The target is the UPF0102 protein HKN72_15605, from a Gemmatimonadota bacterium: MSKSPSKPADRTRPDVVPFPPHDLGAWGETTAARRLVSDGWAIVERNLCWGRREIDLVVRRGSLLAFVEVKTRSCAGFGGPEGAVTWKKRREIEAVARAYLARHPGLDLDIRFDVIAIVCDVRRRVLSYVHIEGAWRPDA

The starting binder is a nanobody of 115 residues: EVQLVESGGGLVQAGESLRLSCAASGSISGAMVVGWYRQPPGKQREGVAAIYSFGLTLYAESVKGRFAISKANAKNTVYLQMNSLRPEDTAVYYCKVSINGRRYWGQGTQVTVSS

Folding the sequences together gives this model.
Amino acid sequence: MSKSPSKPADRTRPDVVPFPPHDLGAWGETTAARRLVSDGWAIVERNLCWGRREIDLVVRRGSLLAFVEVKTRSCAGFGGPEGAVTWKKRREIEAVARAYLARHPGLDLDIRFDVIAIVCDVRRRVLSYVHIEGAWRPDA
Amino acid sequence: EVQLVESGGGLVQAGESLRLSCAASGSISGAMVVGWYRQPPGKQREGVAAIYSFGLTLYAESVKGRFAISKANAKNTVYLQMNSLRPEDTAVYYCKVSINGRRYWGQGTQVTVSS
Repeated sequence: MSKSPSKPADRTRPDVVPFPPHDLGAWGETTAARRLVSDGWAIVERNLCWGRREIDLVVRRGSLLAFVEVKTRSCAGFGGPEGAVTWKKRREIEAVARAYLARHPGLDLDIRFDVIAIVCDVRRRVLSYVHIEGAWRPDA
Repeated sequence: EVQLVESGGGLVQAGESLRLSCAASGSISGAMVVGWYRQPPGKQREGVAAIYSFGLTLYAESVKGRFAISKANAKNTVYLQMNSLRPEDTAVYYCKVSINGRRYWGQGTQVTVSS
């Protein structure tokens, strides 16, 4: 008496639509970018790097240039979207912004550091979306 | 609210220097960007120099090497040192401060450079 393996798994079907990117952070950044565009922002840079440091989004609306950190959580069973950006992360973002402005001078630009906090469910439906404008200022 | 008052303008001959000052009525330690702008006769206002809260300075190409922006946070004052002045530098010079996305402008100070 022998048992045959079960039918081919559904994951082998060629017609299955792929789920969004597996990286929750990448999904959150894409979600934020779409919302920012709908709010009238132009996306200037994504994942702007300086050495090992990174800014998630650089966006512009008129004369305002915003450097945006995106924080994403899944399953909001406890607490809010998340805590503040750490002091170390703020310094890293500021260093990348400084390098960017040195290479892309604009005398009529104002700057701002923002946080976008996203909470989603397990199917990546947005449960909470908060754009914290001017979340911190450089301390020199 | 922050009020800005420019001073140091005047009439000078080409090749001379001037130092503009911009005194703020309140703290500018929280300013993200501080800058100088100018409006030449019959033209639109244009950027001259900017200094960011993290120390980066930027200049218009026409003034690089001749002008220097600085700030003294303890004095709530922004400076523009203008060397080797030319007749085309003739303009009303304005100080601008940006705090939390708000822009504050001074009244302007006239700089006239005669040939």

Residues are numbered sequentially along each chain, not by an antibody scheme. Every structure and binding change here is a computational prediction, not an observation.

The site on the target spans a helix carrying R98 and L101, a loop leading through P105 and D108 to a strand carrying D110, I111 and F113, and a tail with R137 and P138. The binder meets it with M32 in CDR1, Y37 in the framework, Y52, F54, L56 and L58 in CDR2, and S98 and R103 in CDR3. Each round makes swaps in the binder and is compared with the working design, the best so far.

Should we worry that F54E and K96Q might wreck binding? Yes, binding is predicted to worsen sharply, and no reliable pose emerges. The binder's F54 had rested against the target's R98, L101, I111, F113 and P138, while its K96 only grazed D108 and D110. A charged glutamate probably suits that largely greasy patch poorly, though neither swap is tested alone.

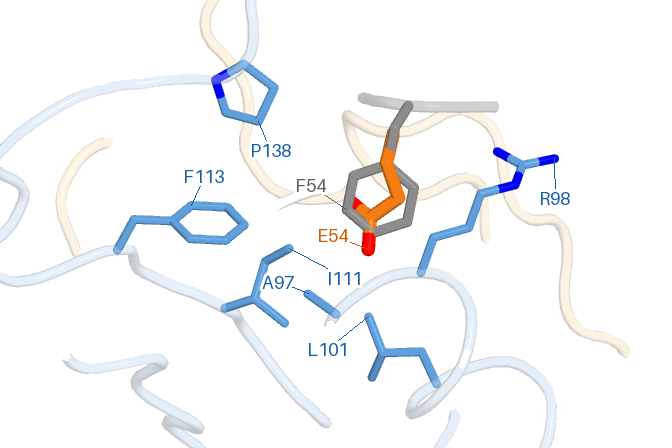
F54E is overlaid on the earlier pose near the target's R98, L101, I111 and F113, with the old side chain gray, the new one orange and target residues blue. Throughout, dashed lines are the polar contacts of just the one model drawn; the description keeps to bonds found in a majority of the models.

Should we prioritize F54E paired with Y59R? No, predicted binding falls steeply, again without a trustworthy pose. The binder's Y59, in CDR2, had only brushed the target's L107. Since both pairs share F54E, losing the aromatic ring is the likeliest cause.

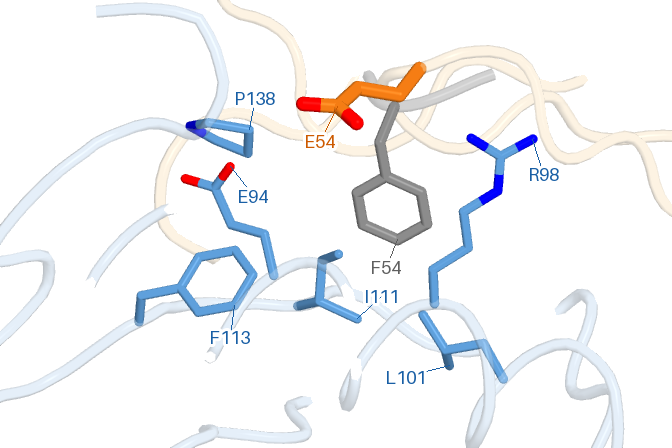
F54E is shown with the target's R98, L101, I111, F113 and P138.

With A50G and S98T, does the binder hold on any differently? Yes, it is predicted to lose much of its hold, and its placement becomes uncertain. The binder's A50, in CDR2, hardly reached the target's L107, but its S98 hydrogen-bonded to D110. Threonine's extra methyl may crowd that bond, or glycine may loosen the backbone.

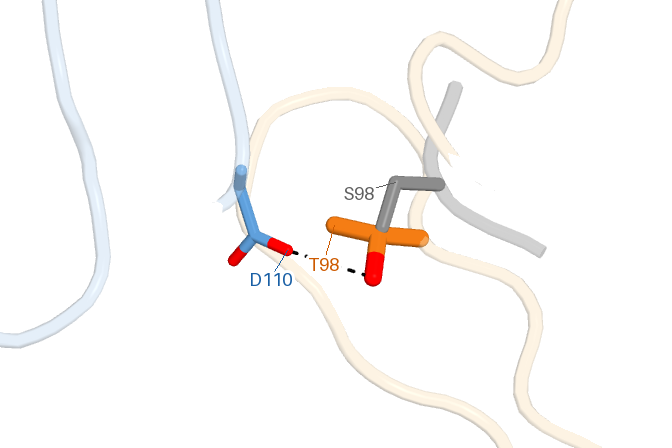
S98T is shown with the target's D110.

Do M32F and R103H make the binder less effective? Yes, far less in the prediction, which finds no convincing pose. The binder's M32 lay against the target's I111, F113, R137 and P138, and its R103 hydrogen-bonded to S63. A rigid ring may not fit where flexible methionine did, and histidine lacks arginine's reach.

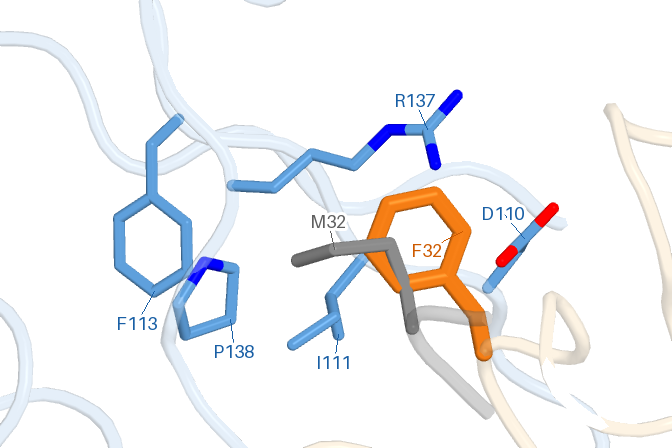
M32F is shown with the target's I111, F113, R137 and P138.

Gain, loss or no change from S53R and L56F? A large predicted loss, with no dependable pose. The binder's S53, in CDR2, skimmed the target's P138 and A140, while its L56 leaned on R98, L101 and A102 in the helix. Both replacements are bulkier, so crowding at either is plausible.

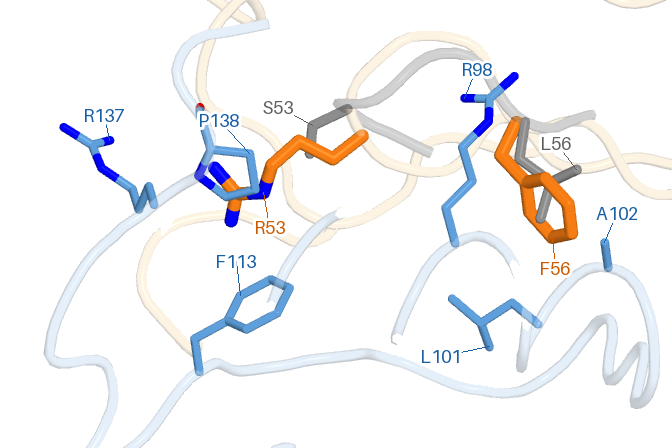
L56F and S53R are overlaid on the earlier pose near the target's R98, L101, A102 and P138.

Which way does binding move with M32F and S98K? Far downward, by prediction, and the pose is unresolved. Lysine might seem a natural partner for the target's D110, but it removes the hydroxyl that bonded there. With the ring again replacing methionine beside the target's I111, we cannot divide the blame.

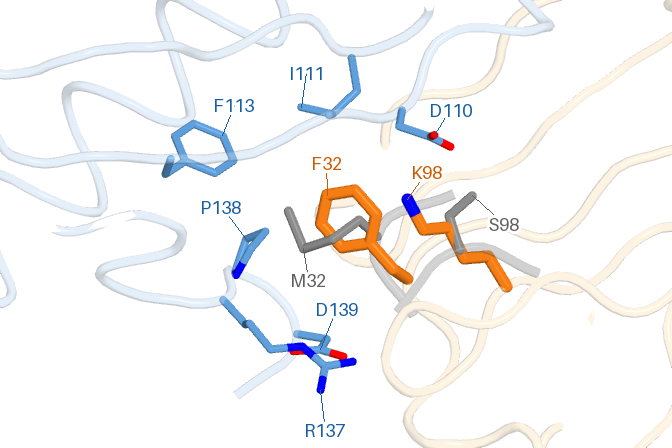
M32F and S98K are shown with the target's D110, I111, F113 and R137.

Is there reason to fear M32W with V33M? Yes, predicted binding is much worse, and no pose is credible. The binder's V33, in CDR1, had lightly touched the target's L109, D110 and I111. Both swaps enlarge side chains facing this strand, which suggests limited room, although rings at position 32 are never tested alone.

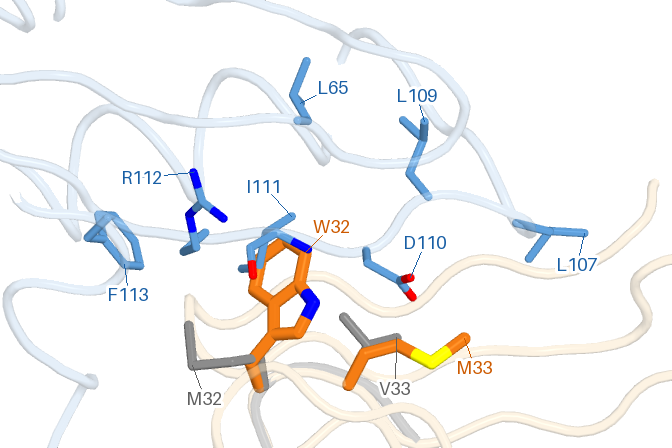
M32W and V33M are overlaid on the earlier pose near the target's L109, D110, I111 and F113.

Does L58Q deserve priority? Yes, predicted binding rises, and this becomes the working design. Leucine simply rested on the target's P105. Glutamine keeps that contact and hydrogen-bonds to the backbone of L101 and G106, so an amide seems well suited to the exposed backbone where the helix ends. Elsewhere, the binder's V33 settles onto D110 and I111 and its K96 bonds to the L109 backbone, while its M32 leaves F113.

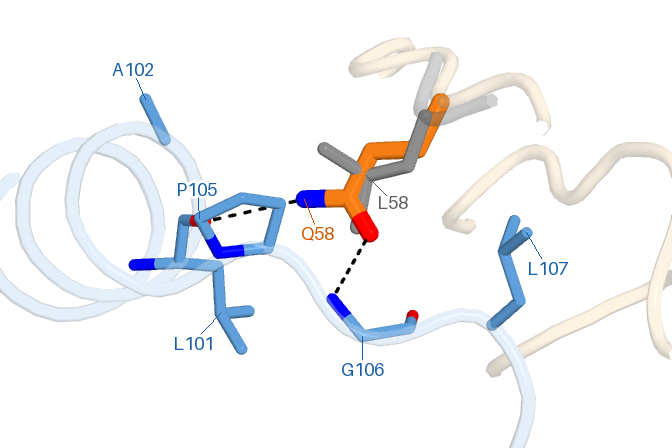
L58Q is shown with the target's L101, P105 and G106.

Does M32E change the binder's grip? Not really; it is predicted to be about the same, so the working design stands. Glutamate keeps methionine's contacts with the target's I111 and R137 but drops P138. The binder's Y52 gains a bond to the G106 backbone as its R103 loses the one to S63, perhaps an even trade.

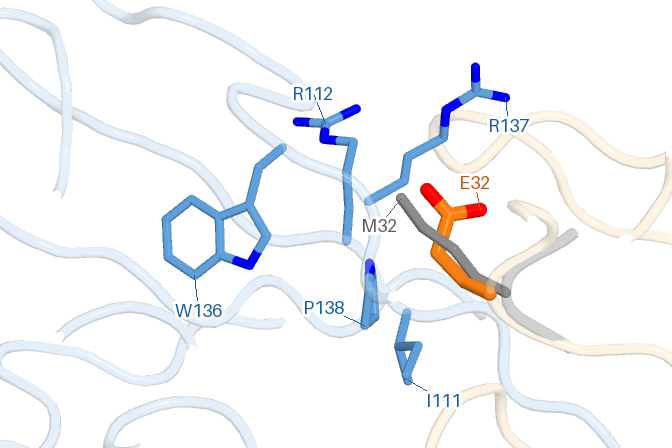
M32E is shown with the target's I111, R137 and P138.

Is the binder less effective with M32E and L56A together? Yes, much less, according to the prediction. Alanine touches the target's R98 and L101, where leucine touched L101 and A102, and glutamate now barely reaches R137. The binder's V33 leaves the strand, and its Q58 trades the G106 bond for one to the H104 backbone. The interface seems to shift at the strand's expense.

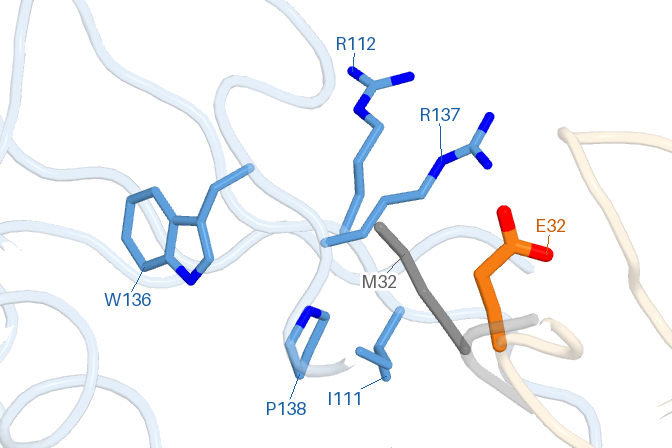
M32E is shown with the target's I111, R112, R137 and P138.

What about L56A alone: gain, loss or no change? A predicted loss. Alanine makes no lasting contact where leucine met the target's L101 and A102, and the binder's F54 slips off I111. In this setting, leucine probably helps seat CDR2 against the helix.

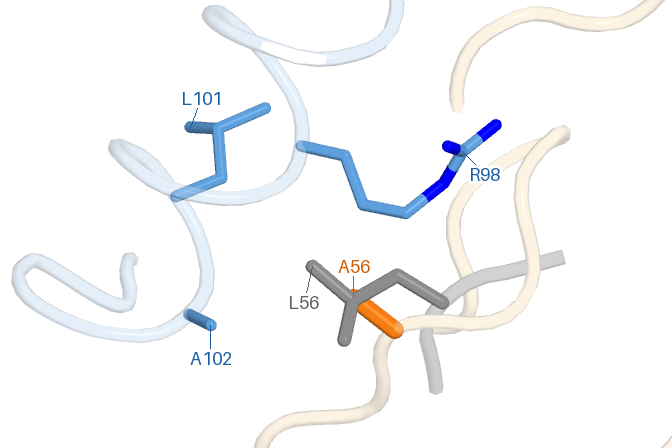
L56A is shown with the target's R98, L101 and A102.

Where does binding go with M32E and I99L? Steeply down, in the model. Glutamate retains only the target's I111, and the binder's V33 and K96 lose their contacts with I111 and L109. M32E alone was neutral, which casts suspicion on I99L or the pairing. Yet this CDR3 position just grazes the target's R137 before and after, so its own contacts offer no explanation.

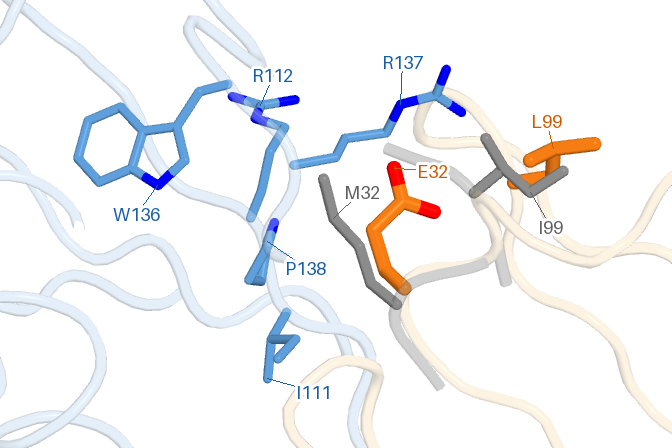
M32E and I99L are shown with the target's I111, R137 and P138.

Should V33A worry us? Yes, binding is predicted to weaken. Valine lay against the target's D110 and I111, whereas alanine only brushes L109. The binder's Y52 and F54 also lose L101 and I111, respectively, so trimming valine here seems to unsettle neighboring contacts too.

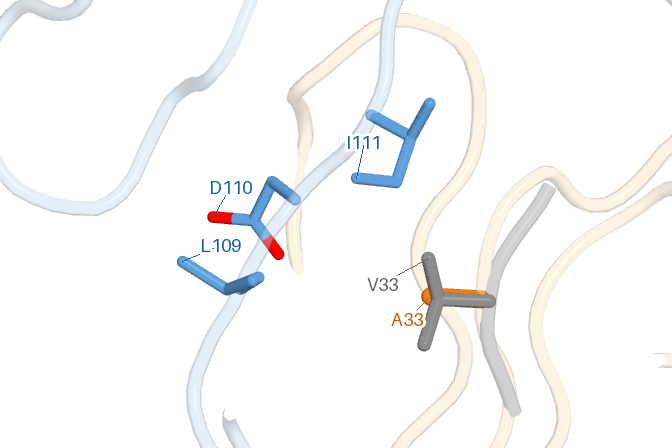
V33A is shown with the target's L109, D110 and I111.

Should S98K by itself be a priority? No, predicted binding drops a long way. Lysine still touches the target's D110 but loses serine's hydrogen bond. The binder's K96 gains a salt bridge to D108 while giving up the L109 backbone, and its V33 comes off the strand. A small, well-placed hydroxyl apparently matters more here than an opposite charge.

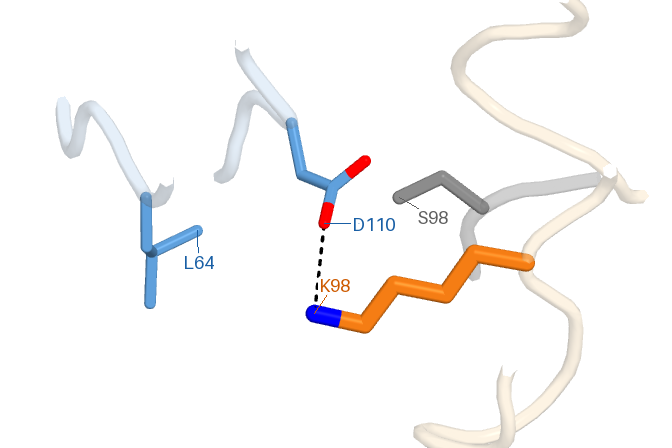
S98K is shown with the target's L64 and D110.

Do Y52R and S53G alter the binder's hold? Yes, the modelled hold weakens. Arginine keeps the target's L101 and bonds to the backbone of L101 and H104, but loses tyrosine's contact with I111. Glycine gives up serine's contact with P138, and the binder's Y37 loses a bond to D108. The new bonds seem not to repay these losses, and neither swap can be singled out.

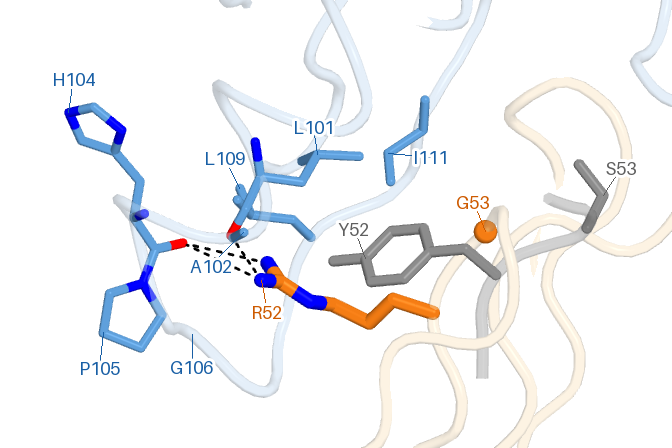
Y52R and S53G are shown with the target's L101, H104 and I111.

Do L56Y and I99W leave the binder less effective? Yes, by a wide predicted margin. Tyrosine adds the target's R98 to leucine's contacts, while tryptophan finds no steady partner. Meanwhile the binder's V33, Y37 and Q58 lose contacts with I111, D108 and P105, respectively. Either bulky ring could be displacing the binder.

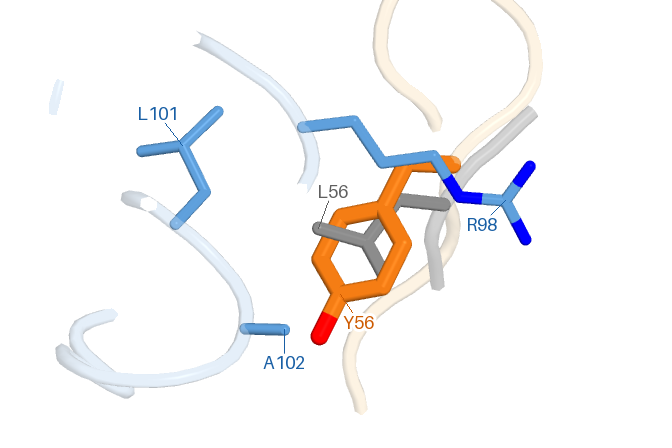
L56Y is shown with the target's R98, L101 and A102.

Gain, loss or no change from M32E with V34L? A predicted gain, and both swaps join L58Q in the working design. Glutamate touches the target's I111 and P138 but not R137, and the binder's R103 loses its bond to S63. Position 34, in CDR1, makes no steady target contact before or after, so contacts do not explain the gain. Since M32E alone was neutral, leucine may help by supporting the loop from within.

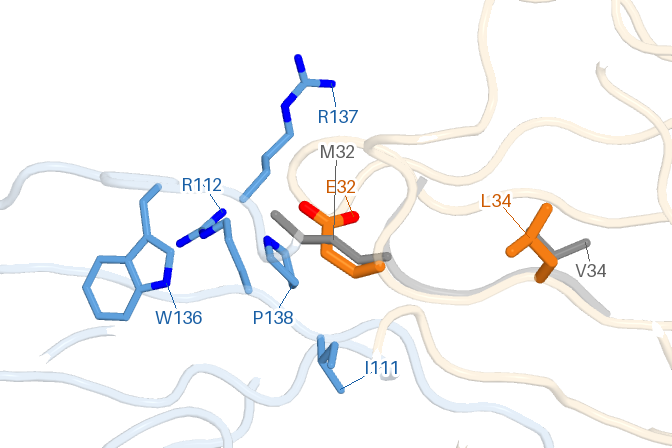
M32E and V34L are shown with the target's I111, R137 and P138.

Which way does binding move if we now add V33A and L56A? Upward, in the prediction, and both are kept, though each hurt on its own earlier. A33 retains the target's D110 but not I111, and A56 only skims the helix. The binder's E32 now touches D110 and forms a backbone-to-backbone bond with I111, and its G30 backbone bonds to D139. E32's contact with P138 goes, as do the bonds from the binder's Y37 and K96 to the target's backbone. With E32 and L34 present, the smaller side chains may let CDR1 settle closer to the strand.

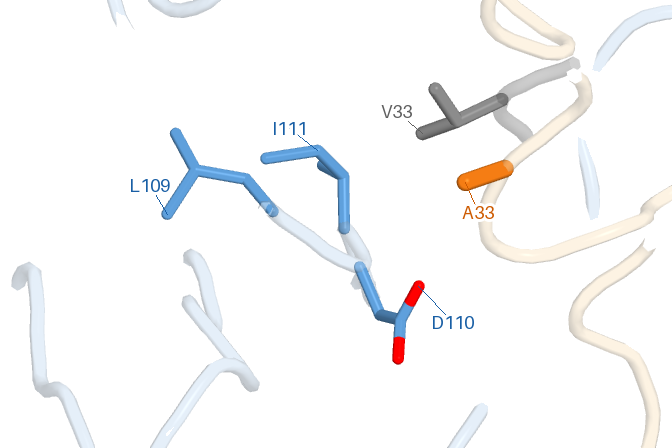
V33A is shown with the target's L109, D110 and I111.

That design, carrying M32E, V33A, V34L, L56A and L58Q, is the best overall, with a confidently modelled interface and far better predicted binding than the start: EVQLVESGGGLVQAGESLRLSCAASGSISGAEALGWYRQPPGKQREGVAAIYSFGATQYAESVKGRFAISKANAKNTVYLQMNSLRPEDTAVYYCKVSINGRRYWGQGTQVTVSS

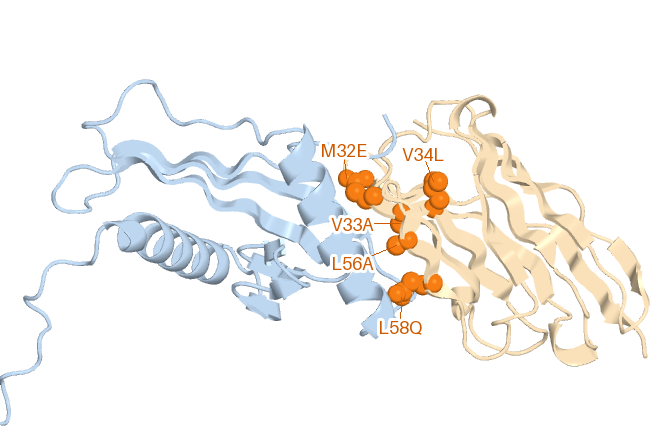
The whole final complex shows the target in pale blue and the binder in pale orange, with side chains that differ from the start as orange spheres.

So what does this target want? The predictions favor aromatic side chains at the binder's positions 52 and 54, covering the hydrophobic patch around the target's L101 and I111, and glutamine at 58 to bond with the backbone at the helix end. They favor a small hydroxyl at 98 for the target's D110. In the final model, the binder's Y37, K96 and R103 also engage the acidic D108 and D110, and its framework K71 and N73 meet D139.

In CDR1, they favor glutamate at 32 together with leucine at 34, the glutamate ultimately pairing with the target's backbone at I111 and forming a salt bridge with R137. Alanines at 33 and 56 are favored only as a pair in that setting. The predictions argue against lysine at 98 and, less firmly because these swaps came with others, against glutamate at 54, rings at 32 or 56, and replacing I99.